# Varying a nanobody against bacterial YjbR

The target was the bacterial protein YjbR: MTADDFKRIALSLPGAEAAQHMGSPDFRVGGRIFATLAHLNLGYGNLMLDPQHQQDFLAEAPDLFLPVKGAWGLKGATHIRLAAANEAVLTGALQAAWKLRLARNKGTPRPKPSSNHG

The binder started as this nanobody, numbered sequentially along its chain: QVQLVESGGGVVQPGRSLRLSCAASGFSIYLKVLGWYRQAPGKQRELVARIYAISDDTNYADSVKGRFTISRDNSKNTMYLQMNSLKPEDTAVYYCAAKGFFNLSGNKRYWGQGTQVTVSS

Predicted structure:
């Protein structure tokens, strides 16, 4: 799969929007990132998972997934090797990241900007 | 160590309902493609219902659409088939099955032992 495939599939998910972070494309739902192309130069898409989901993905398909290096990886950010993925696999991986982001958004309310009720 | 165990089969009259369960052990179901298959005497085993546990997408055979519902409960590591409005044509041995969603090489499908469903007056 290519970067264009990754973008197309990410944006097909309900409420998904394209944005940028540090000059790299990212994909958001409810204003929060679930996927990025920050490591496209290495052939990777990025999935913003948590540590438990990362472990499960790595155990299921270690030839397809690897942790992002450093602090992002420790928090669950996970590479998918685009060259090793097919349409169904990439769609499922992006759906899982998107679904996890939705669940986290419901459990972690954002601070509202200061406002008067009138 | 990997097992799928079906339960809930039996003999029922036409128009009645049954709920089949498939308990999995030795793996977690949430990254699997899960399915119910059935085989009547003298027929090929056929897909009845499938659920992609990662997305909750489902598919049904035309012969059961609107009558059967596949579901799963990740916390109990169990898949279900709710079978309503049963017909004599639904008589078969029902098997649950699972395979990896992300495993790109040589996917092995795991099968249960089967549970008999008999619909007769």
């Amino acid at each position: 799969m290519t970067a264009d495939d990754f973008k197309r599939i990410a944006l097909s998910l309900p409420g998904a929007e394209a944005a940028q972070h540090m000059g790299s494309p990212d994909f958001r739902v409810g204003g929060r990132i679930f996927a990025t192309l920050a490591h496209l130069n290495l052939g990777y898409g990025n999935l913003m998972l948590d540590p438990q989901h990362q472990q499960d993905f790595l155990a299921e398909a270690p030839d397809l997934f690897l942790p992002v290096k450093g602090a992002w990886g420790l928090k669950g950010a996970t590479h998918i090797r685009l060259a090793a993925a097919n349409e169904a696999v990439l769609t499922g991986a992006l759906q899982a990241a998107w679904k996890l982001r939705l669940a986290r958004n419901k459990g972690t309310p954002r601070p509202k900007p200061s406002s008067n009720h009138g | 160590q990997v097992q799928l165990v079906e339960s809930g089969g039996g003999v029922v009259q036409p128009g009645r309902s049954l709920r089949l369960s498939c308990a999995a052990s030795g793996f977690s179901i949430y990254l699997k493609v899960l399915g119910w298959y059935r085989q009547a005497p003298g027929k090929q085993r056929e897909l009845v219902a499938r659920i992609y546990a990662i997305s909750d997408d489902t598919n049904y055979a035309d012969s059961v659409k609107g009558r059967f519902t596949i579901s799963r409960d990740n916390s109990k590591n169990t898949m279900y088939l709710q079978m309503n409005s049963l017909k004599p044509e639904d008589t078969a041995v029902y098997y649950c099955a699972a395979k990896g969603f992300f495993n790109l090489s040589g996917n092995k499908r795991y099968w249960g032992q089967g549970t008999q469903v008999t619909v007769s007056s």

All structures and outcomes below are computational predictions, and none has been checked by experiment.

## Trial 1: G to Y at position 100, F to V at position 102

Both mutations fell in the binder's CDR3 loop. G100 only grazed target E60, while F102 nestled against target F57, E60, F65, V89 and A93.

Predicted binding was far weaker, so the starting design remained the incumbent. The variant could not be placed reliably on the target. Valine may have been too small for the largely hydrophobic patch, or tyrosine may have crowded the loop.

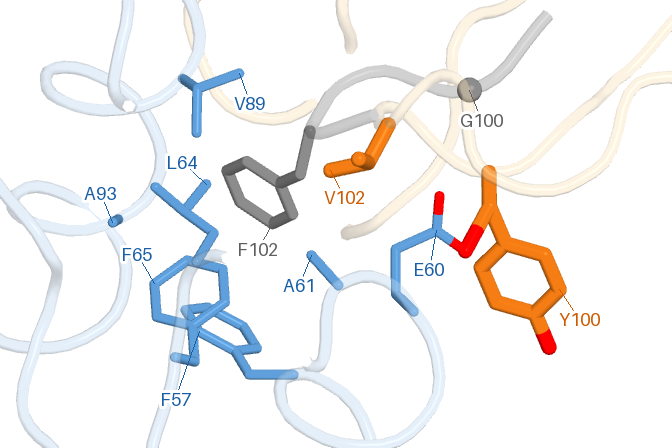
G to Y at position 100 and F to V at position 102, with old side chains gray, new ones orange and target residues, including F57, E60 and F65, blue. In every panel, a dashed line is a polar contact in that particular model; a bond that most other predictions lack is treated as absent in the text.

## Trial 2: S to R at position 105

Further along CDR3, S105 had no lasting contact with the target.

Arginine left predicted binding essentially unchanged and was not kept. Despite its reach and charge, it found no steady partner either.

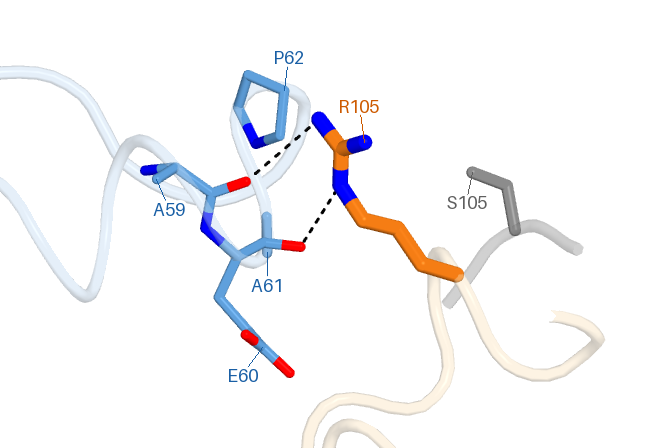
S to R at position 105 near target A59 through P62, with the old binder overlaid on the new pose.

## Trial 3: S to R at position 28

In the binder's CDR1 loop, S28 made no consistent target contact.

Predicted binding became stronger, making this variant the incumbent. R28 only brushed target D56, but attraction between their opposite charges could have helped without close packing.

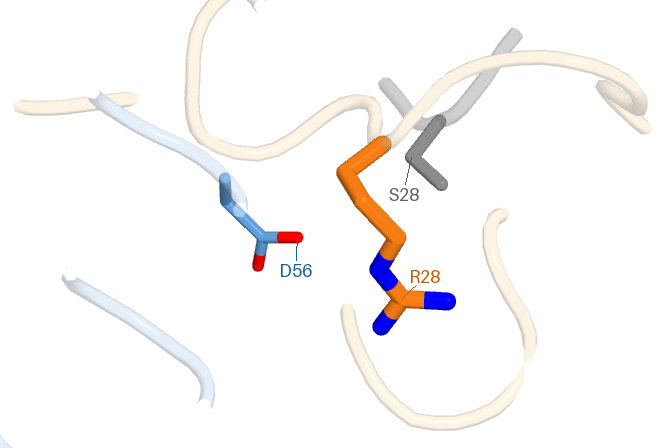
S to R at position 28 beside target D56.

## Trial 4: S to N at position 55, G to R at position 100

S55 in CDR2 lightly touched target Q95 and K99, and binder G100 skimmed target E60.

Together, the mutations made little difference to predicted binding, and the incumbent stayed. N55 formed a hydrogen bond to target Q95, and R100 lay against target E60. These contacts brought no net gain, perhaps because polar groups must shed water to make them.

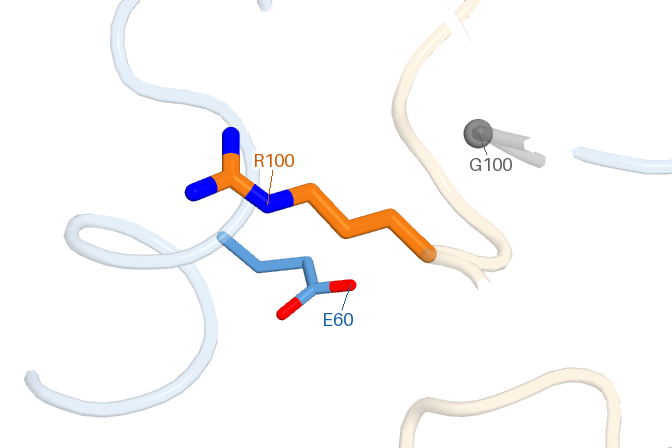
G to R at position 100 with target E60.

## Trial 5: K to L at position 32, S to N at position 55

K32 in CDR1 formed a salt bridge with target E60, while binder S55 sat at the edge of target Q95 and K99.

The pair weakened predicted binding and was dropped. N55 packed against and hydrogen-bonded to target Q95, but L32 had no stable contact. The lost salt bridge was the likeliest cause, although the lysine was never changed alone.

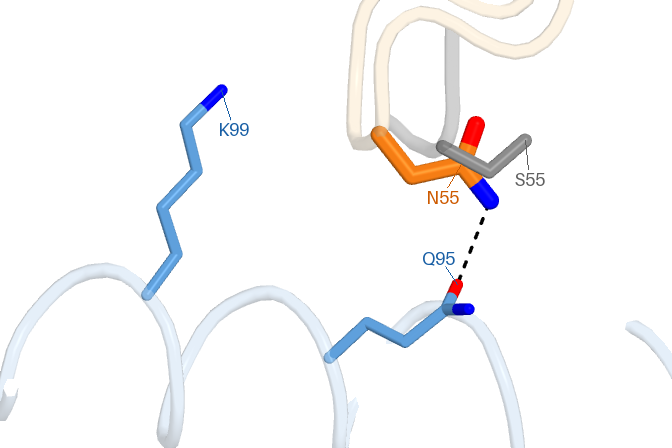
S to N at position 55 with target Q95 and K99.

## Trial 6: L to I at position 31

L31 in CDR1 rested on a target helix, touching D56, F57 and E60.

With isoleucine, predicted binding was much weaker, and leucine stayed. No dependable binding arrangement emerged. The two residues share a size and differ in branching, which suggests a problem of shape.

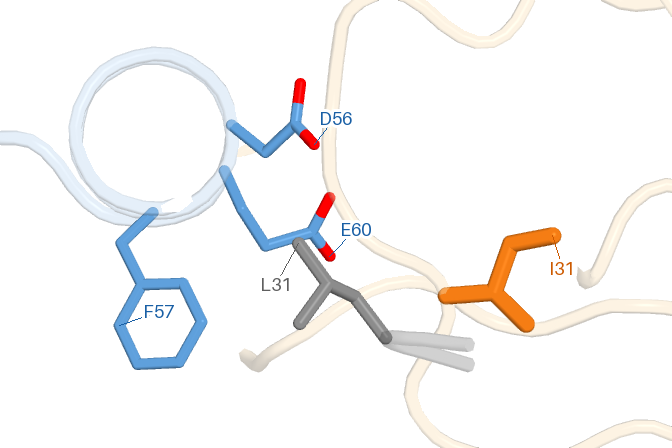
L to I at position 31 near target D56, F57 and E60, with the variant overlaid on the earlier pose.

## Trial 7: L to S at position 104

In the incumbent, CDR3 residue L104 made only glancing contact with target A84, N86 and V89.

Predicted binding held about level, and the mutation was not adopted. S104 lightly touched target A61, D63 and L64 instead. A large hydrophobic side chain seemed dispensable here.

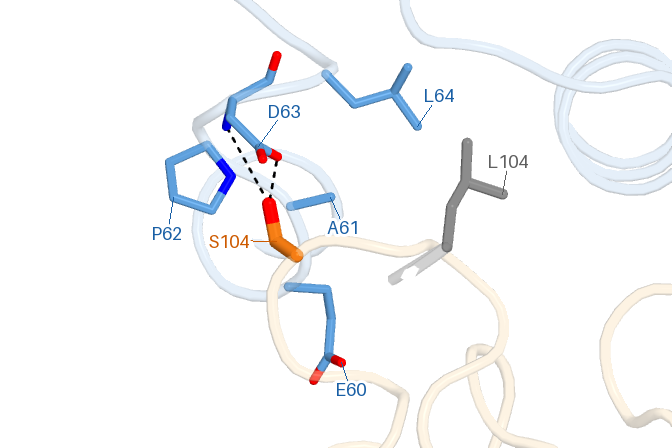
L to S at position 104 near target A61, D63 and L64, with the old binder overlaid on the new pose.

## Trial 8: L to V at position 31

This mutation shortened the binder leucine that lay across target D56, F57 and E60.

There was no appreciable change in predicted binding, so the incumbent stood. V31 retained target F57 and E60, while binder K32 gained packing against E60 and binder I54 against F57. Those adjustments may have offset the smaller side chain. Valine branches next to the backbone just as isoleucine does, so branching alone cannot explain trial 6.

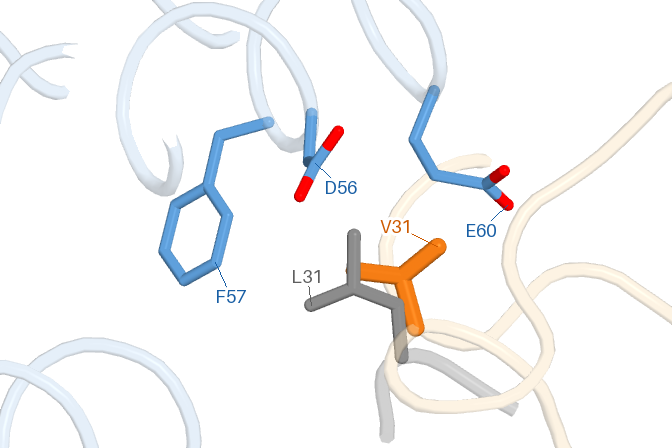
L to V at position 31 with target D56, F57 and E60.

## Trial 9: V to I at position 33, Y to N at position 52

Neither V33 in CDR1 nor Y52 in CDR2 touched the target consistently.

The double mutant showed stronger predicted binding and became the incumbent. The new residues also lacked steady contacts, though binder K32 now packed against target E60. An indirect effect on loop shape is plausible, but the contacts do not establish a cause or show which mutation mattered.

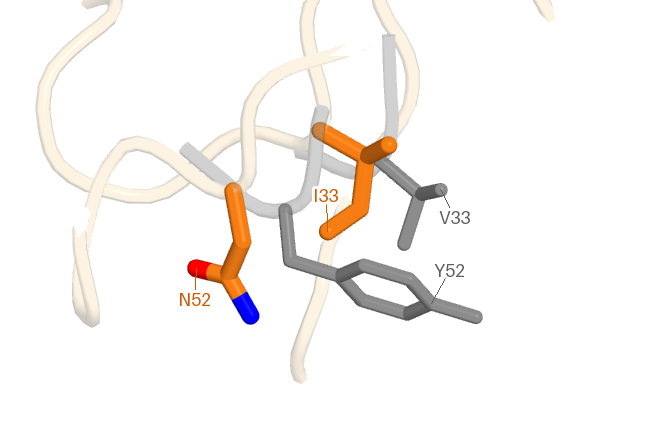
V to I at position 33 and Y to N at position 52, with no target residue close enough to draw.

## Trial 10: F to Y at position 102

Binder F102 now sat among target F57, L64, F65, V89, G92 and A93. Tyrosine added a hydroxyl to its ring.

Predicted binding weakened sharply, and F102 was retained. The variant had no convincing placement on the target. Such nonpolar surroundings probably offered the hydroxyl neither room nor a hydrogen-bonding partner.

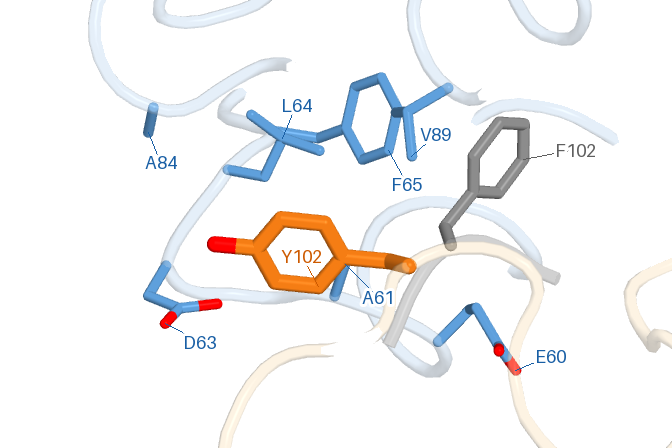
F to Y at position 102 with target residues including L64, F65 and V89.

## Trial 11: S to E at position 55

This mutation put a negative charge where binder S55 grazed target Q95 and K99.

The result was weaker predicted binding, leaving the incumbent in place. E55 leaned on target Q95 without forming a salt bridge to K99, and binder K32 lost its packing against target E60. The glutamate may have been partly shielded from water with no charge pairing to compensate.

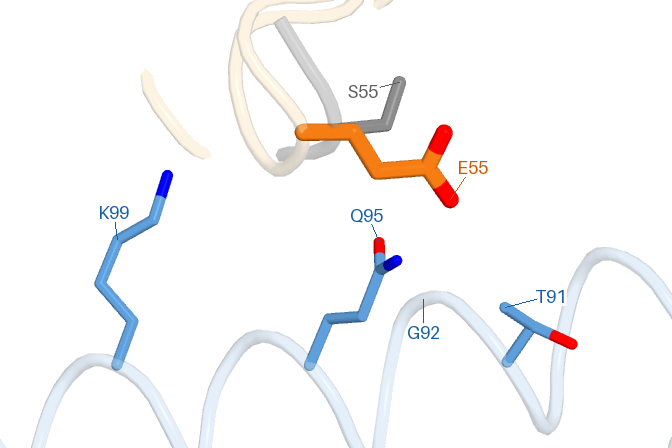
S to E at position 55 with target T91, G92, Q95 and K99.

## Trial 12: F to M at position 102

Here a flexible hydrophobic chain replaced the binder ring that touched target F57, L64, F65, V89, G92 and A93.

Methionine gave far weaker predicted binding and was discarded. It reached target F57, E60, F65 and V89 but missed L64, G92 and A93, and binder L31 and K32 stopped packing against E60. Hydrophobicity alone was apparently insufficient without the broad, flat ring.

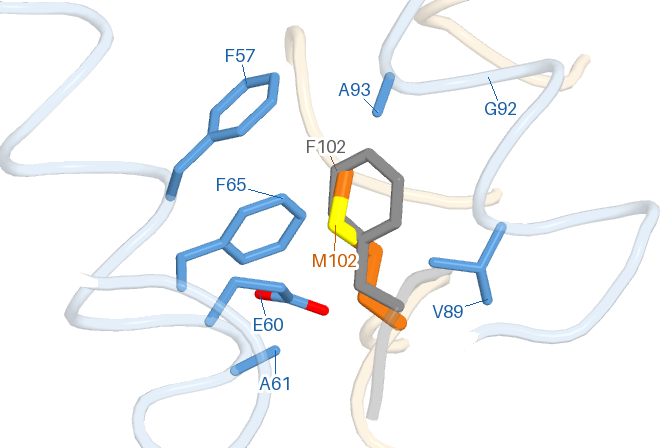
F to M at position 102 with target residues including F57, F65 and V89.

## Trial 13: Y to S at position 30

Y30 in CDR1 lay against target H53 and D56, hydrogen-bonding to the latter.

Predicted binding came out weaker, so tyrosine stayed. S30 scarcely reached target D56, and binder L31 lost its packing with target E60. Binder R28 settled against target D56 and binder F101 gained a backbone hydrogen bond to E60, but these seemingly could not replace the tyrosine's contacts.

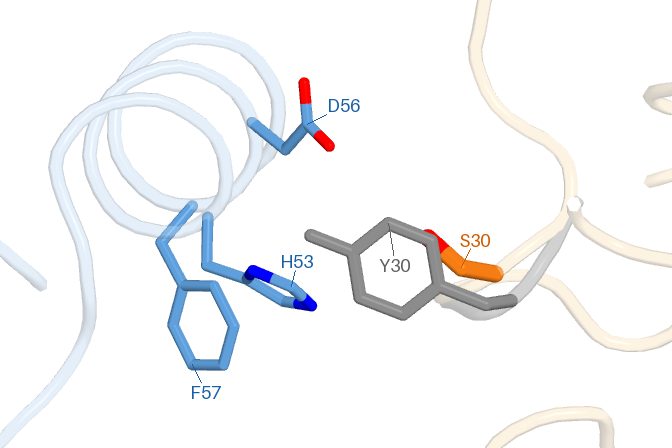
Y to S at position 30 with target H53, D56 and F57.

## Trial 14: R to L at position 28

Binder R28, carried forward from trial 3, had only a faint contact with target D56.

Leucine made predicted binding much weaker, and the incumbent held. L28 also brushed target D56, but the binder shifted: its L31 and K32 lost packing against target E60, and its F102 against target G92. The positive charge may have helped orient the binder, though so light a contact hardly explains so large a loss.

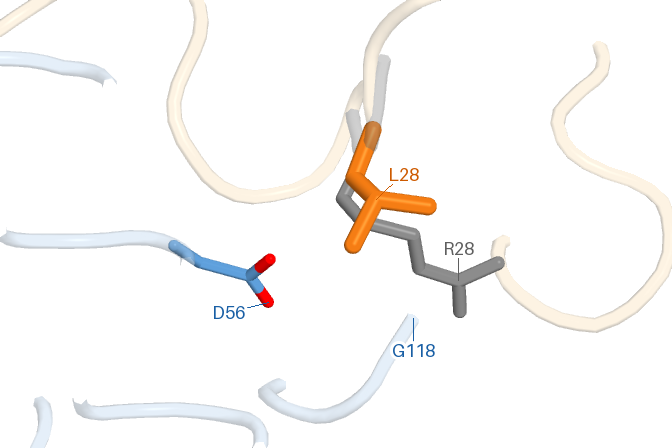
R to L at position 28 with target D56 and G118.

## Trial 15: D to N at position 56, L to Y at position 104

The binder's own D56, in CDR2, formed a salt bridge with target K99. Binder L104 skimmed target N86 and V89.

This combination was weaker in predicted binding and was set aside. N56 kept only slight contact with target K99, while Y104 rested on target A61. Either mutation could have been responsible, and the paired change left the salt bridge's value unresolved.

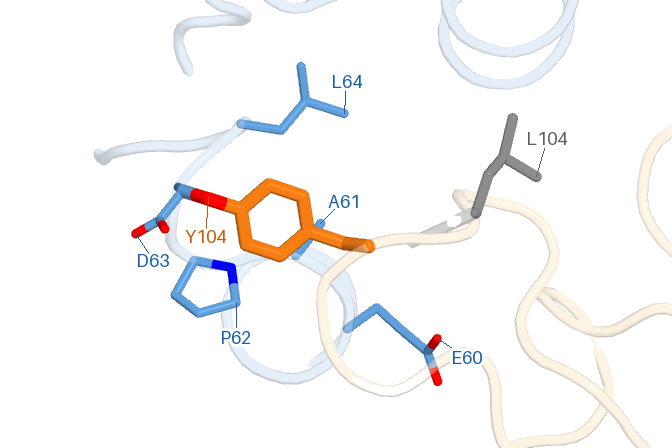
L to Y at position 104 near target E60 through L64, with the old binder overlaid on the new pose.

## Trial 16: D to S at position 56, G to R at position 100

In the incumbent, binder D56 paired its charge with target K99, and binder G100 just reached target E60.

Predicted binding grew stronger, and the variant took over as incumbent. S56 merely grazed target K99, R100 packed against target E60, and binder F102 lost its packing with target F57. Arginine plausibly suited the acidic surface, but it had brought no net gain alongside N55 in trial 4, so neither mutation can take sole credit.

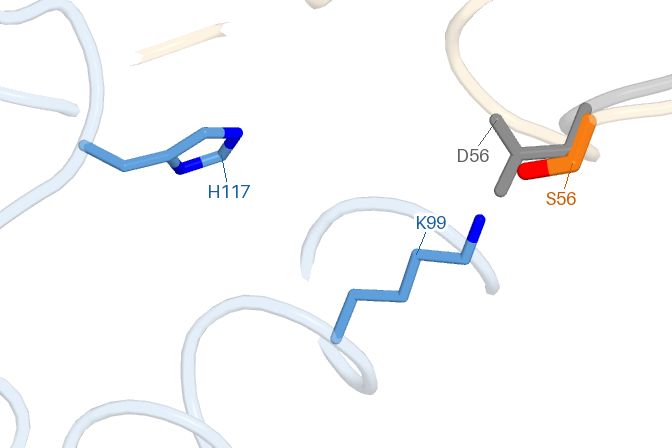
D to S at position 56 with target K99 and H117.

## The best design

The trial 16 variant ranked highest, with far stronger predicted binding than the start. It carried S to R at position 28, V to I at position 33, Y to N at position 52, D to S at position 56 and G to R at position 100.

Its sequence was: QVQLVESGGGVVQPGRSLRLSCAASGFRIYLKILGWYRQAPGKQRELVARINAISSDTNYADSVKGRFTISRDNSKNTMYLQMNSLKPEDTAVYYCAAKRFFNLSGNKRYWGQGTQVTVSS

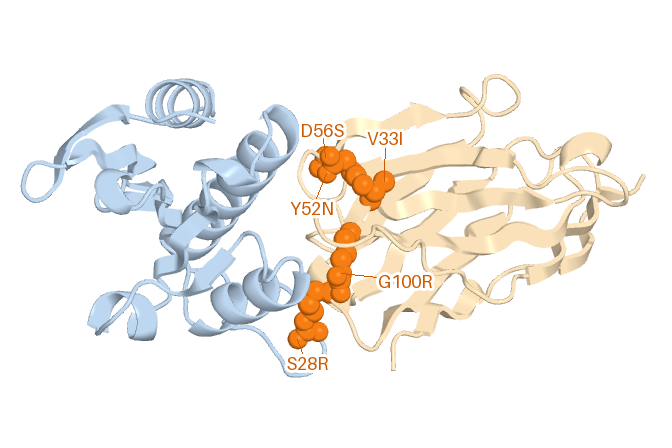
The whole final complex, with the target pale blue, the binder pale orange and side chains that differ from the start as orange spheres.

## What YjbR wants from a binder

The predictions favored phenylalanine at binder position 102, seated among target L64, F65, V89, G92 and A93. Binder F101 and I54 extended this hydrophobic contact along a target helix, though neither was varied.

Facing the target's acidic D56 and E60, the favored binder offered a hydrogen-bonding tyrosine at 30, leucine or valine at 31, and positive charges at 28 and probably 32. I33 with N52, and S56 with R100, were favored as pairs. Positions 104 and 105 tolerated the single mutations tried, and the salt bridge to target K99 was not essential.

The predictions argued against tyrosine or methionine at binder position 102, isoleucine at 31, leucine at 28, serine at 30 and glutamate at 55. At 31 and 102, even a chemically similar replacement could greatly weaken predicted binding.